# A nanobody against nitrogen regulatory protein P-II

The target is nitrogen regulatory protein P-II from Sphingomonadales.

Target sequence: MVDTVIRKRIEIVIDTPLIPIIINMIKAVDISGWSVIHVDSGGGRDGEWQHDDVTGAAAKSILLAIASDEKAQALVDRIEPILETHRLLLTVGNVQVIRGDKF

Starting nanobody, numbered sequentially: QVQLQESGGGLVQAGGSLRLSCAASGSISSDSFLGWYRQAPGKLRELVAAIYNSVSPDYADSVKGRFTISRDNAKNTVYLQMNSLKAEDTAVYYCNAIDLKDDDVDVYWGQGTQVTVSS

This is the structural model for those sequences.
């Protein structure tokens, strides 16, 4: 039997130079692990994530983390001041985490 | 409470140079992000240059090799040296700080300074 727990999966799409800020916030709310993925390209209308003629600007990255409900909410609260003005996409979802217990 | 004030904008011929300054009215922690953003008419605000802690500065591809961000902690000031200016650099330039504290995140923006590059 494989044990599972429900946790929050946090995904943050942001300009790559801001990733260290997000890591600082993750540490401040005591989330123990994260992963960073470089984004090669993107498009659409996902909060102005973005196809921009002039910006050839900073590349985008995705930060992924798994956290308890409480820590995920604390992270969301800490990110909120930069949410609108720094063109980031924050999503939070419920996931089952499989612990990999093999018996 | 910190206020940011940009200066150094103006009208310049293509190929020219300008130096933007952003003075902070108070201390910002060493755990702060400092950035220059710009917004041209009809465009989204974009990151131009950034410095965080003692990490190497980062730049938008469109300005690499032409623009240099620097920080003078004694004067609470960040600079943007803009060389080899092009018409495409015409925009309002904004100074930004994200000040990370133990239990809070403070975000500051300047009022903006206009840079106009004529052909």
């Amino acid at each position: 039997m494989v044990d599972t727990v429900i946790r929050k999966r946090i995904e943050i799409v942001i300009d790559t130079p801001l990733i260290p800020i997000i890591i600082n916030m993750i540490k401040a709310v005591d989330i123990s692990g994260w992963s960073v993925i470089h984004v090669d390209s993107g498009g659409g209308r996902d909060g102005e994530w973005q196809h921009d003629d002039v910006t050839g600007a900073a590349a985008k990255s995705i930060l992924l983390a798994i956290a308890s409900d409480e820590k995920a909410q604390a992270l969301v609260d800490r990110i909120e001041p930069i949410l609108e003005t720094h063109r980031l996409l924050l999503t939070v979802g419920n996931v089952q985490v499989i612990r990999g217990d093999k018996f | 409470q910190v206020q940011l004030q940009e200066s150094g904008g103006g009208l310049v011929q293509a190929g020219g140079s300008l130096r933007l300054s952003c003075a902070a009215s108070g201390s910002i922690s060493s755990d702060s992000f400092l950035g220059w953003y710009r917004q041209a008419p009809g465009k989204l605000r974009e990151l131009v240059a950034a410095i965080y802690n003692s990490v190497s500065p980062d730049y938008a591809d469109s300005v690499k090799g032409r623009f240099t961000i620097s920080r003078d902690n004694a004067k609470n000031t960040v600079y943007l040296q803009m060389n080899s200016l092009k018409a495409e650099d015409t925009a309002v330039y904004y100074c930004n700080a994200i000040d990370l504290k133990d239990d809070d995140v403070d975000v500051y923006w300047g009022q903006g300074t206009q840079v106009t590059v004529s052909s």

All structures and effects on binding here are computed, not measured.

## CDR3 against the target helices

Step 1. Binder V105 rests on target M25, R78 and P81. How does V105L change predicted affinity?

Prediction: It holds about steady, so valine stays. Leucine instead reaches target I21, M25 and I82, but CDR3 loses two backbone hydrogen bonds to target R78. Gains and losses may cancel.

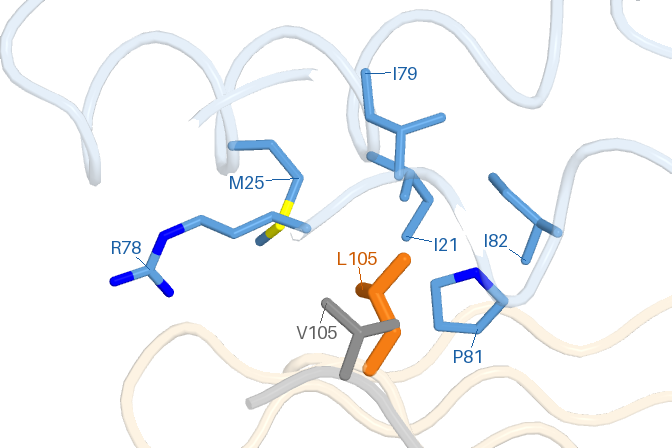
V105L (old side chain gray, new orange) with target I21, M25, R78 and I82 (blue). The close-ups each come from a single predicted structure, whose polar contacts are dashed; a bond that most other predictions lack is treated as absent in the text.

Step 2. Binder V107 touches target P81. Does V107N disrupt association?

Prediction: No, association is promoted, and this becomes the running best. Asparagine lies against target I82 and hydrogen-bonds to target T85 and the P81 backbone. Satisfying these polar groups, which valine's side chain cannot do, probably explains the gain.

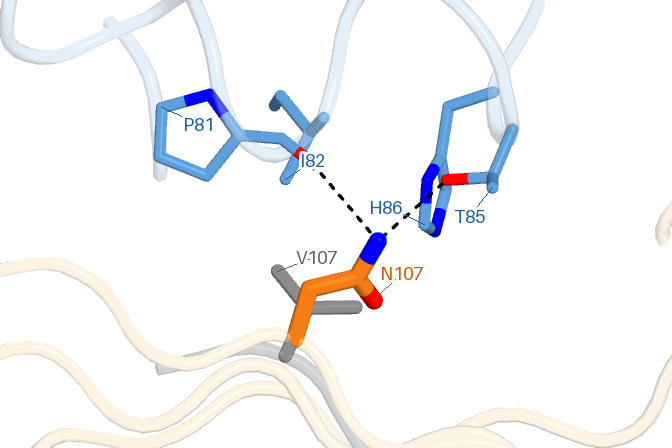
V107N with target P81, I82 and T85.

Step 3. Binder V105 still contacts target M25, R78 and P81. Is V105I likely to hurt the interaction?

Prediction: Yes, it likely does. Isoleucine loses target R78, and binder L100 loses target M25. The extra methyl group may nudge the loop aside.

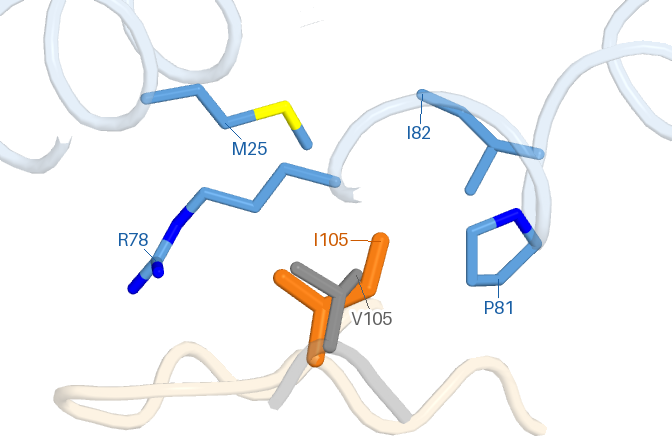
V105I with target M25, R78 and P81.

## Across the three loops

Step 4. Binder D31 hydrogen-bonds to target N24, D58 meets target P17, L100 covers target I21, N24 and M25, and D103 grazes target R78. What does D31N/D58S/L100V/D103G do to affinity?

Prediction: Affinity falls. Positions 31 and 58 keep their contacts, and G103 takes over backbone bonding to target R78 from binder K101 and D102. The shorter V100 reaches only target I21, a plausible cause, though not an isolated one.

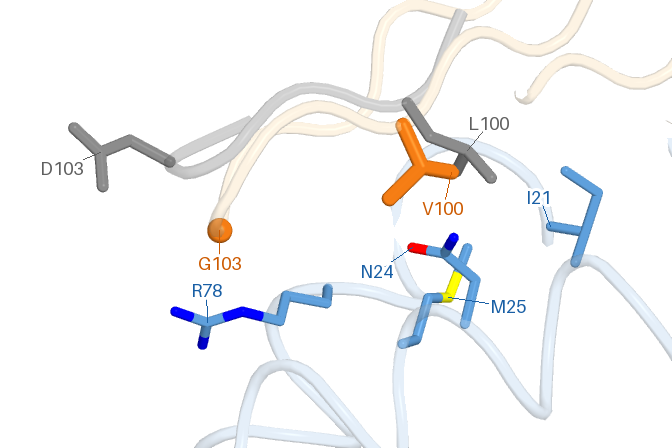
L100V/D103G with target I21, N24, M25 and R78.

Step 5. Binder Y52 lies on target P20 and I21, I98 meets target I82 and H86, D104 skims target R78, and N107 bonds to target P81 and T85. Does Y52W/I98Y/D104N/N107R disrupt association?

Prediction: Yes, severely. No reliable complex emerges. Three larger side chains may overcrowd the interface.

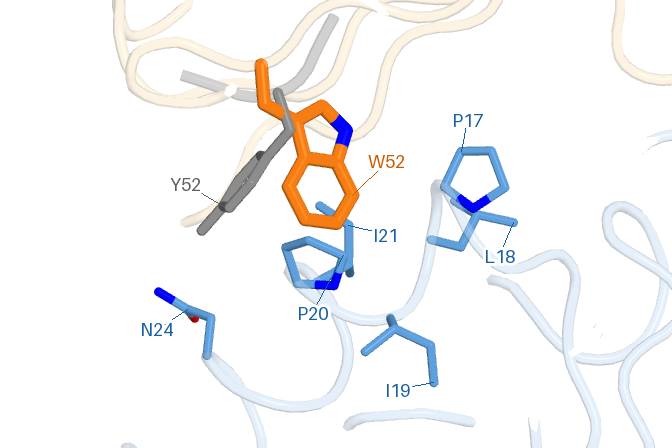
Y52W, laid onto the earlier pose, with target P20 and I21.

## The CDR1 and CDR2 edge

Step 6. Binder D58, in CDR2, touches target P17. Would D58Y hurt the interaction?

Prediction: No, it probably stays about the same, and D58 remains. Tyrosine also meets target P17, and binder Y37 gains a hydrogen bond to target H86 without clear benefit.

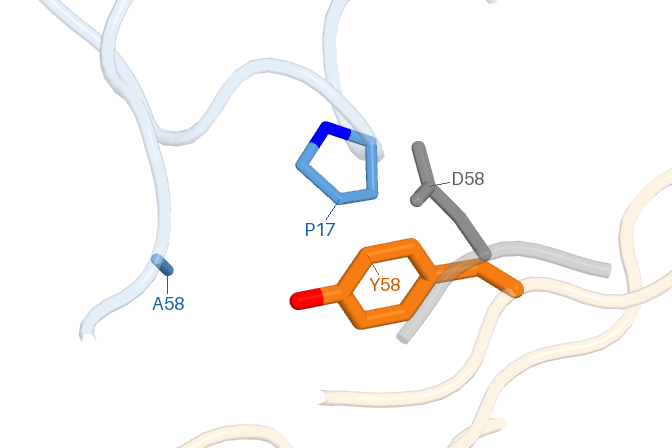
D58Y with target P17 and A58.

Step 7. At that same contact with target P17, how does D58W affect affinity?

Prediction: It holds roughly steady, leaving the running best unchanged. Tryptophan finds no additional partner, suggesting that bulk is tolerated here but unrewarded.

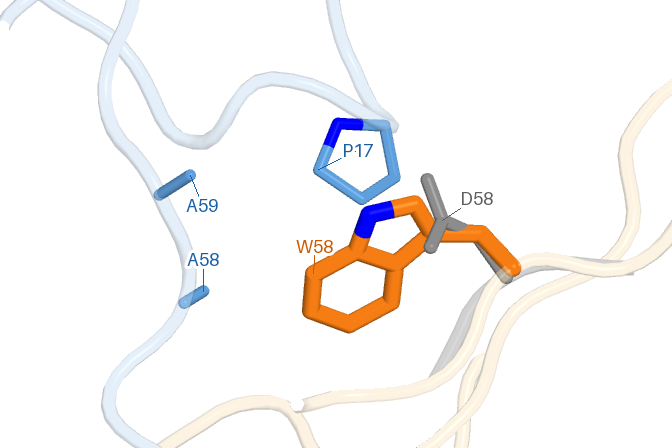
D58W with target P17, A58 and A59.

Step 8. Binder D31, in CDR1, hydrogen-bonds to target N24. Does D31Q disrupt association?

Prediction: No, association is essentially unaffected, and D31 stays. Glutamine only brushes target I21 and N24, so the lost bond probably contributes little.

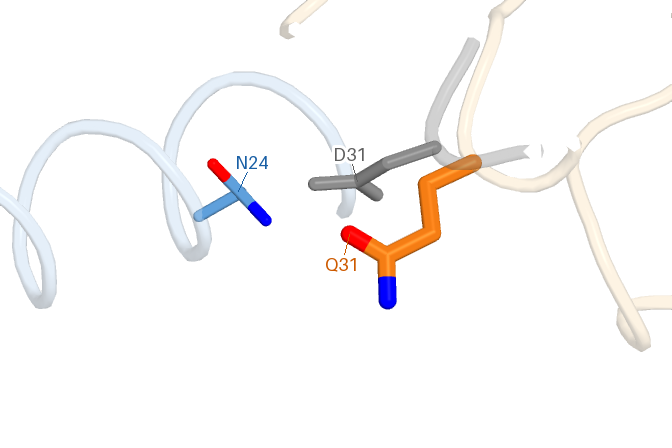
D31Q with target N24.

## The CDR3 base and surrounding loops

Step 9. Binder N107 bonds to target P81 and T85 and touches target I82. Is N107Y likely to hurt?

Prediction: Yes, badly. The binder cannot be placed with confidence. The ring is probably too large to reproduce asparagine's bonds.

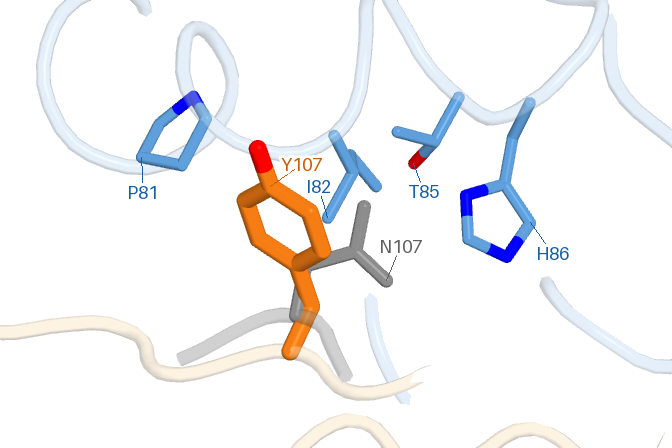
N107Y with target P81, I82 and T85.

Step 10. Binder F33 covers target L18 and I21, D58 meets target P17, L100 spans target I21, N24 and M25, and D102 makes a backbone bond to target R78. How does affinity respond to F33D/D58N/L100I/D102G?

Prediction: It falls steeply. No dependable structure results. Placing charged D33 against a hydrophobic patch is one suspect.

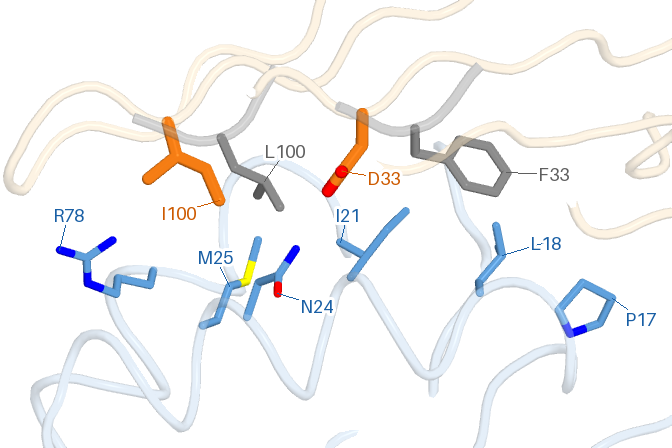
F33D/L100I with target L18, I21 and M25.

Step 11. Binder F33 touches target L18 and I21, D103 grazes target R78, V105 meets target M25, R78 and P81, and N107 bonds to target P81 and T85. Does F33Y/D103P/V105A/N107Y disrupt association?

Prediction: Yes, greatly, leaving the binding geometry uncertain. N107Y does this alone, so the other substitutions cannot be judged.

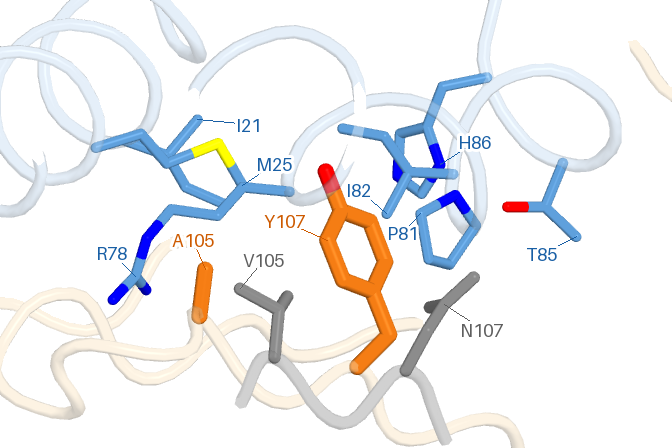
V105A/N107Y with target M25, P81 and T85.

Step 12. Binder D31 bonds to target N24, N96 to target H86, and N107 to target P81 and T85, while D58 touches target P17. Would D31Q/D58N/N96G/N107S harm the interaction?

Prediction: Yes, severely, with no convincing complex. D31Q alone is neutral, and position 58 seems tolerant, so suspicion falls on removing the two CDR3 amides.

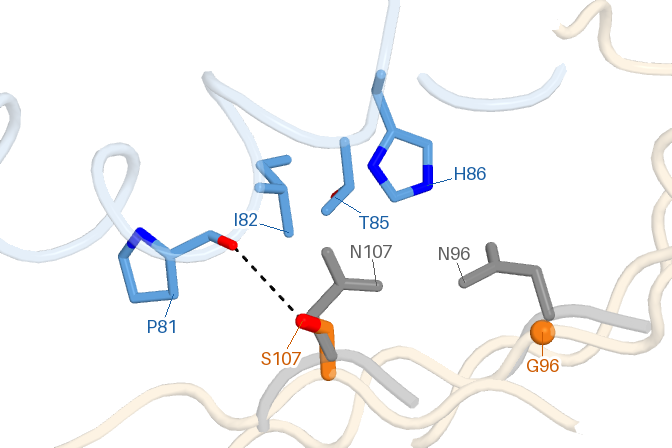
N96G/N107S with target P81, T85 and H86.

Step 13. Binder D31 bonds to target N24 and D58 touches target P17. Binder D102 makes a backbone bond to target R78, which D104 skims. How does D31N/D58Y/D102N/D104Y change affinity?

Prediction: Affinity rises, and all four substitutions enter the running best. N31 only brushes target N24, while the other three keep their contacts. Binder Y37 now bonds to target H86, I98 reaches target I21, and N107 replaces V105 in packing against target P81. Closer packing or shedding four negative charges may help, but no single substitution earns the credit, and D58Y alone is neutral.

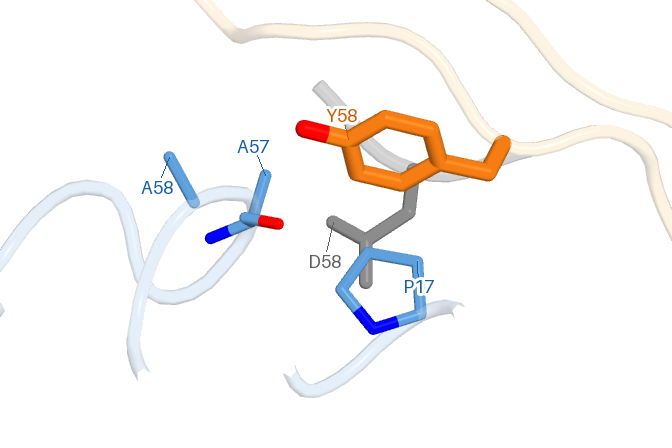
D58Y with target P17, A57 and A58.

Step 14. Binder L100 covers target I21, N24 and M25, K101 makes a backbone bond to target R78, Y104 grazes that arginine, and N107 bonds to target P81 and T85. Does L100M/K101E/Y104W/N107H disrupt association?

Prediction: Yes, strongly. M100 keeps leucine's partners and W104 meets target D77, but H107 loses the bond to target T85. Binder positions 101 and 102 release target R78, though D103 picks it up, and Y37 loses its bond to target H86. These polar losses may be responsible.

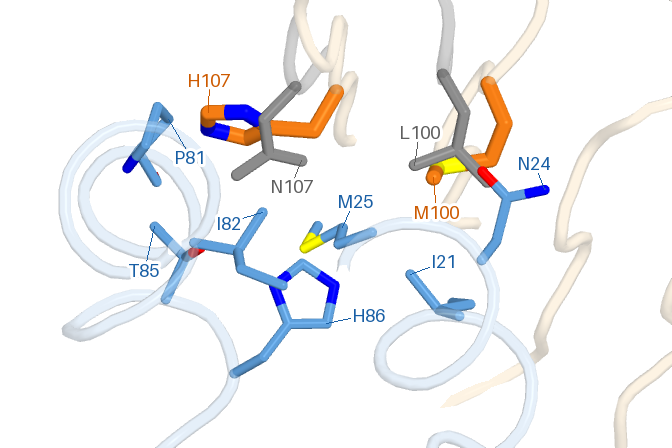
L100M/N107H with target I21, M25, P81 and T85.

Step 15. Binder Y52 contacts target P20, I21 and N24, Y58 meets target P17, D103 skims target R78, and N107 bonds to target P81 and T85. Is Y52E/Y58V/D103E/N107R likely to hurt?

Prediction: Yes, greatly. No trustworthy arrangement appears. Losing the ring at 52 or forcing a long arginine into 107 could explain it.

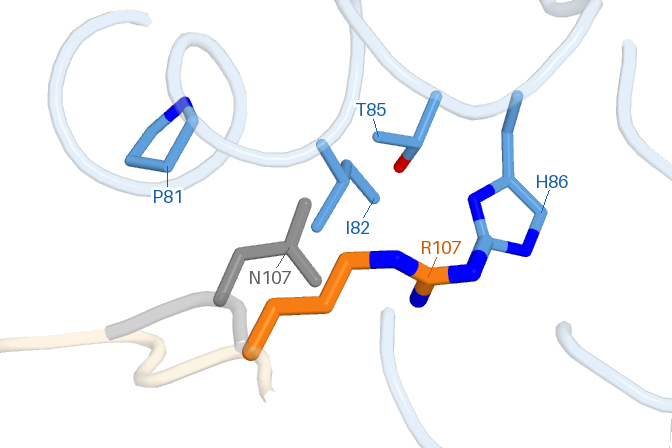
N107R with target P81, I82 and T85.

Step 16. Binder N107 nestles against target P81 and I82 while bonding to target P81 and T85. What does N107G do to affinity?

Prediction: Affinity falls sharply. Glycine makes neither bond and scarcely reaches target I82. Since it cannot crowd the site, asparagine's own contacts probably matter, although added flexibility may also cost.

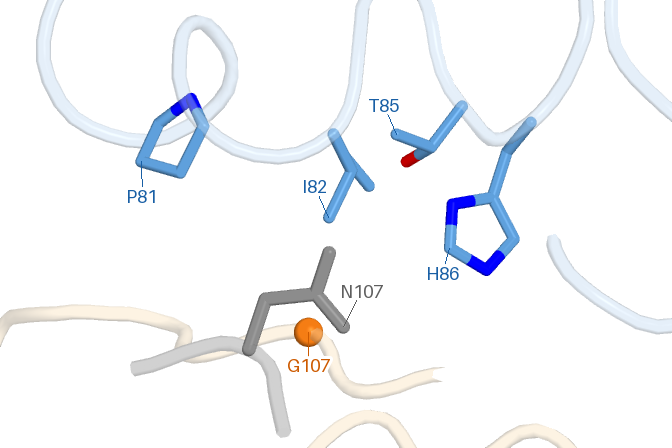
N107G with target P81, I82 and T85.

## The hydrophobic center

Step 17. Binder F33 covers target L18 and I21, Y58 meets target P17, I98 touches target I21, I82 and H86, and V105 contacts target M25 and R78. Does F33V/Y58L/I98V/V105A disrupt association?

Prediction: Yes, severely. V33 and L58 keep their partners, but V98 retains only target I82 and A105 makes glancing contacts. The binder shifts and loses its backbone bonds to target R78. The smaller side chains probably underfill the interface.

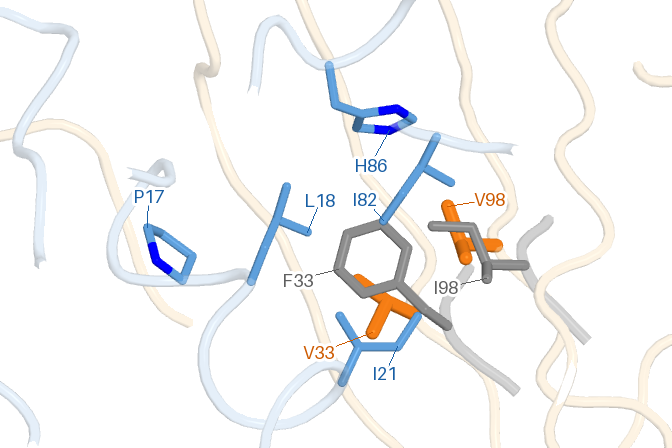
F33V/I98V with target L18, I21, I82 and H86.

Step 18. Binder F33, Y58 and I98 start from those same contacts, and N96 bonds to target H86. Would F33L/Y58I/N96D/I98E hurt the interaction?

Prediction: Yes, badly, and the binder's placement is unresolved. Burying new negative charges near target I21 and I82 is a plausible cause.

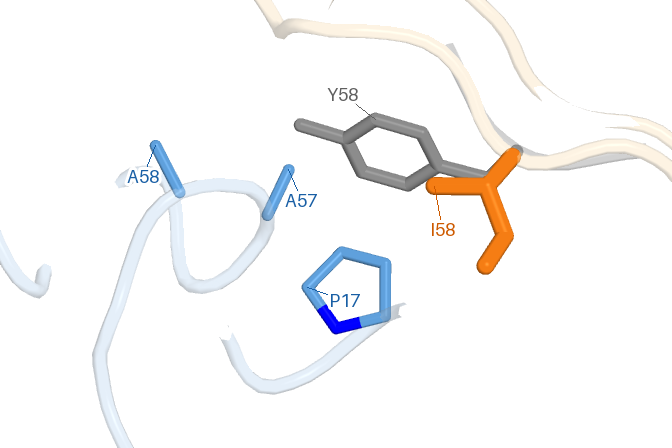
Y58I, laid onto the earlier pose, with target P17 and A58.

## The whole interface

The overall best carries D31N/D58Y/D102N/D104Y/V107N, from steps 2 and 13. Its interface is confidently modelled, and it is predicted to bind far better than the starting nanobody.

Final sequence: QVQLQESGGGLVQAGGSLRLSCAASGSISSNSFLGWYRQAPGKLRELVAAIYNSVSPYYADSVKGRFTISRDNAKNTVYLQMNSLKAEDTAVYYCNAIDLKNDYVDNYWGQGTQVTVSS

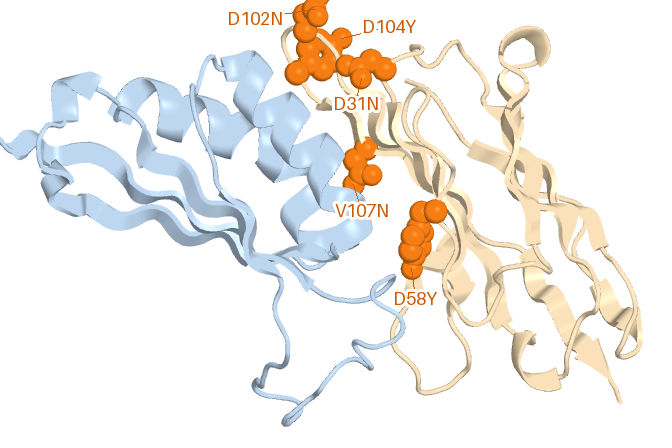
The final complex, with the target pale blue, the binder pale orange and substituted side chains as orange spheres.

The predictions most clearly favor asparagine at binder position 107, bonding to target T85 and the P81 backbone. Valine does worse there, and glycine and tyrosine far worse.

They also favor keeping binder aromatics F33 and Y52 over target L18, P20 and I21, and aliphatic I98, L100 and V105 over target I21, M25 and I82. Around this patch, binder Y37 and N96 hydrogen-bond to target H86, and positions 101 and 102 make backbone bonds to target R78. Most of this evidence comes from combined substitutions, so individual contributions are uncertain.

Binder positions 31 and 58 appear permissive, and replacing peripheral aspartates with neutral residues helps as a set in step 13. The predictions disfavor placing charge on the hydrophobic patch, or shrinking or enlarging several central side chains at once.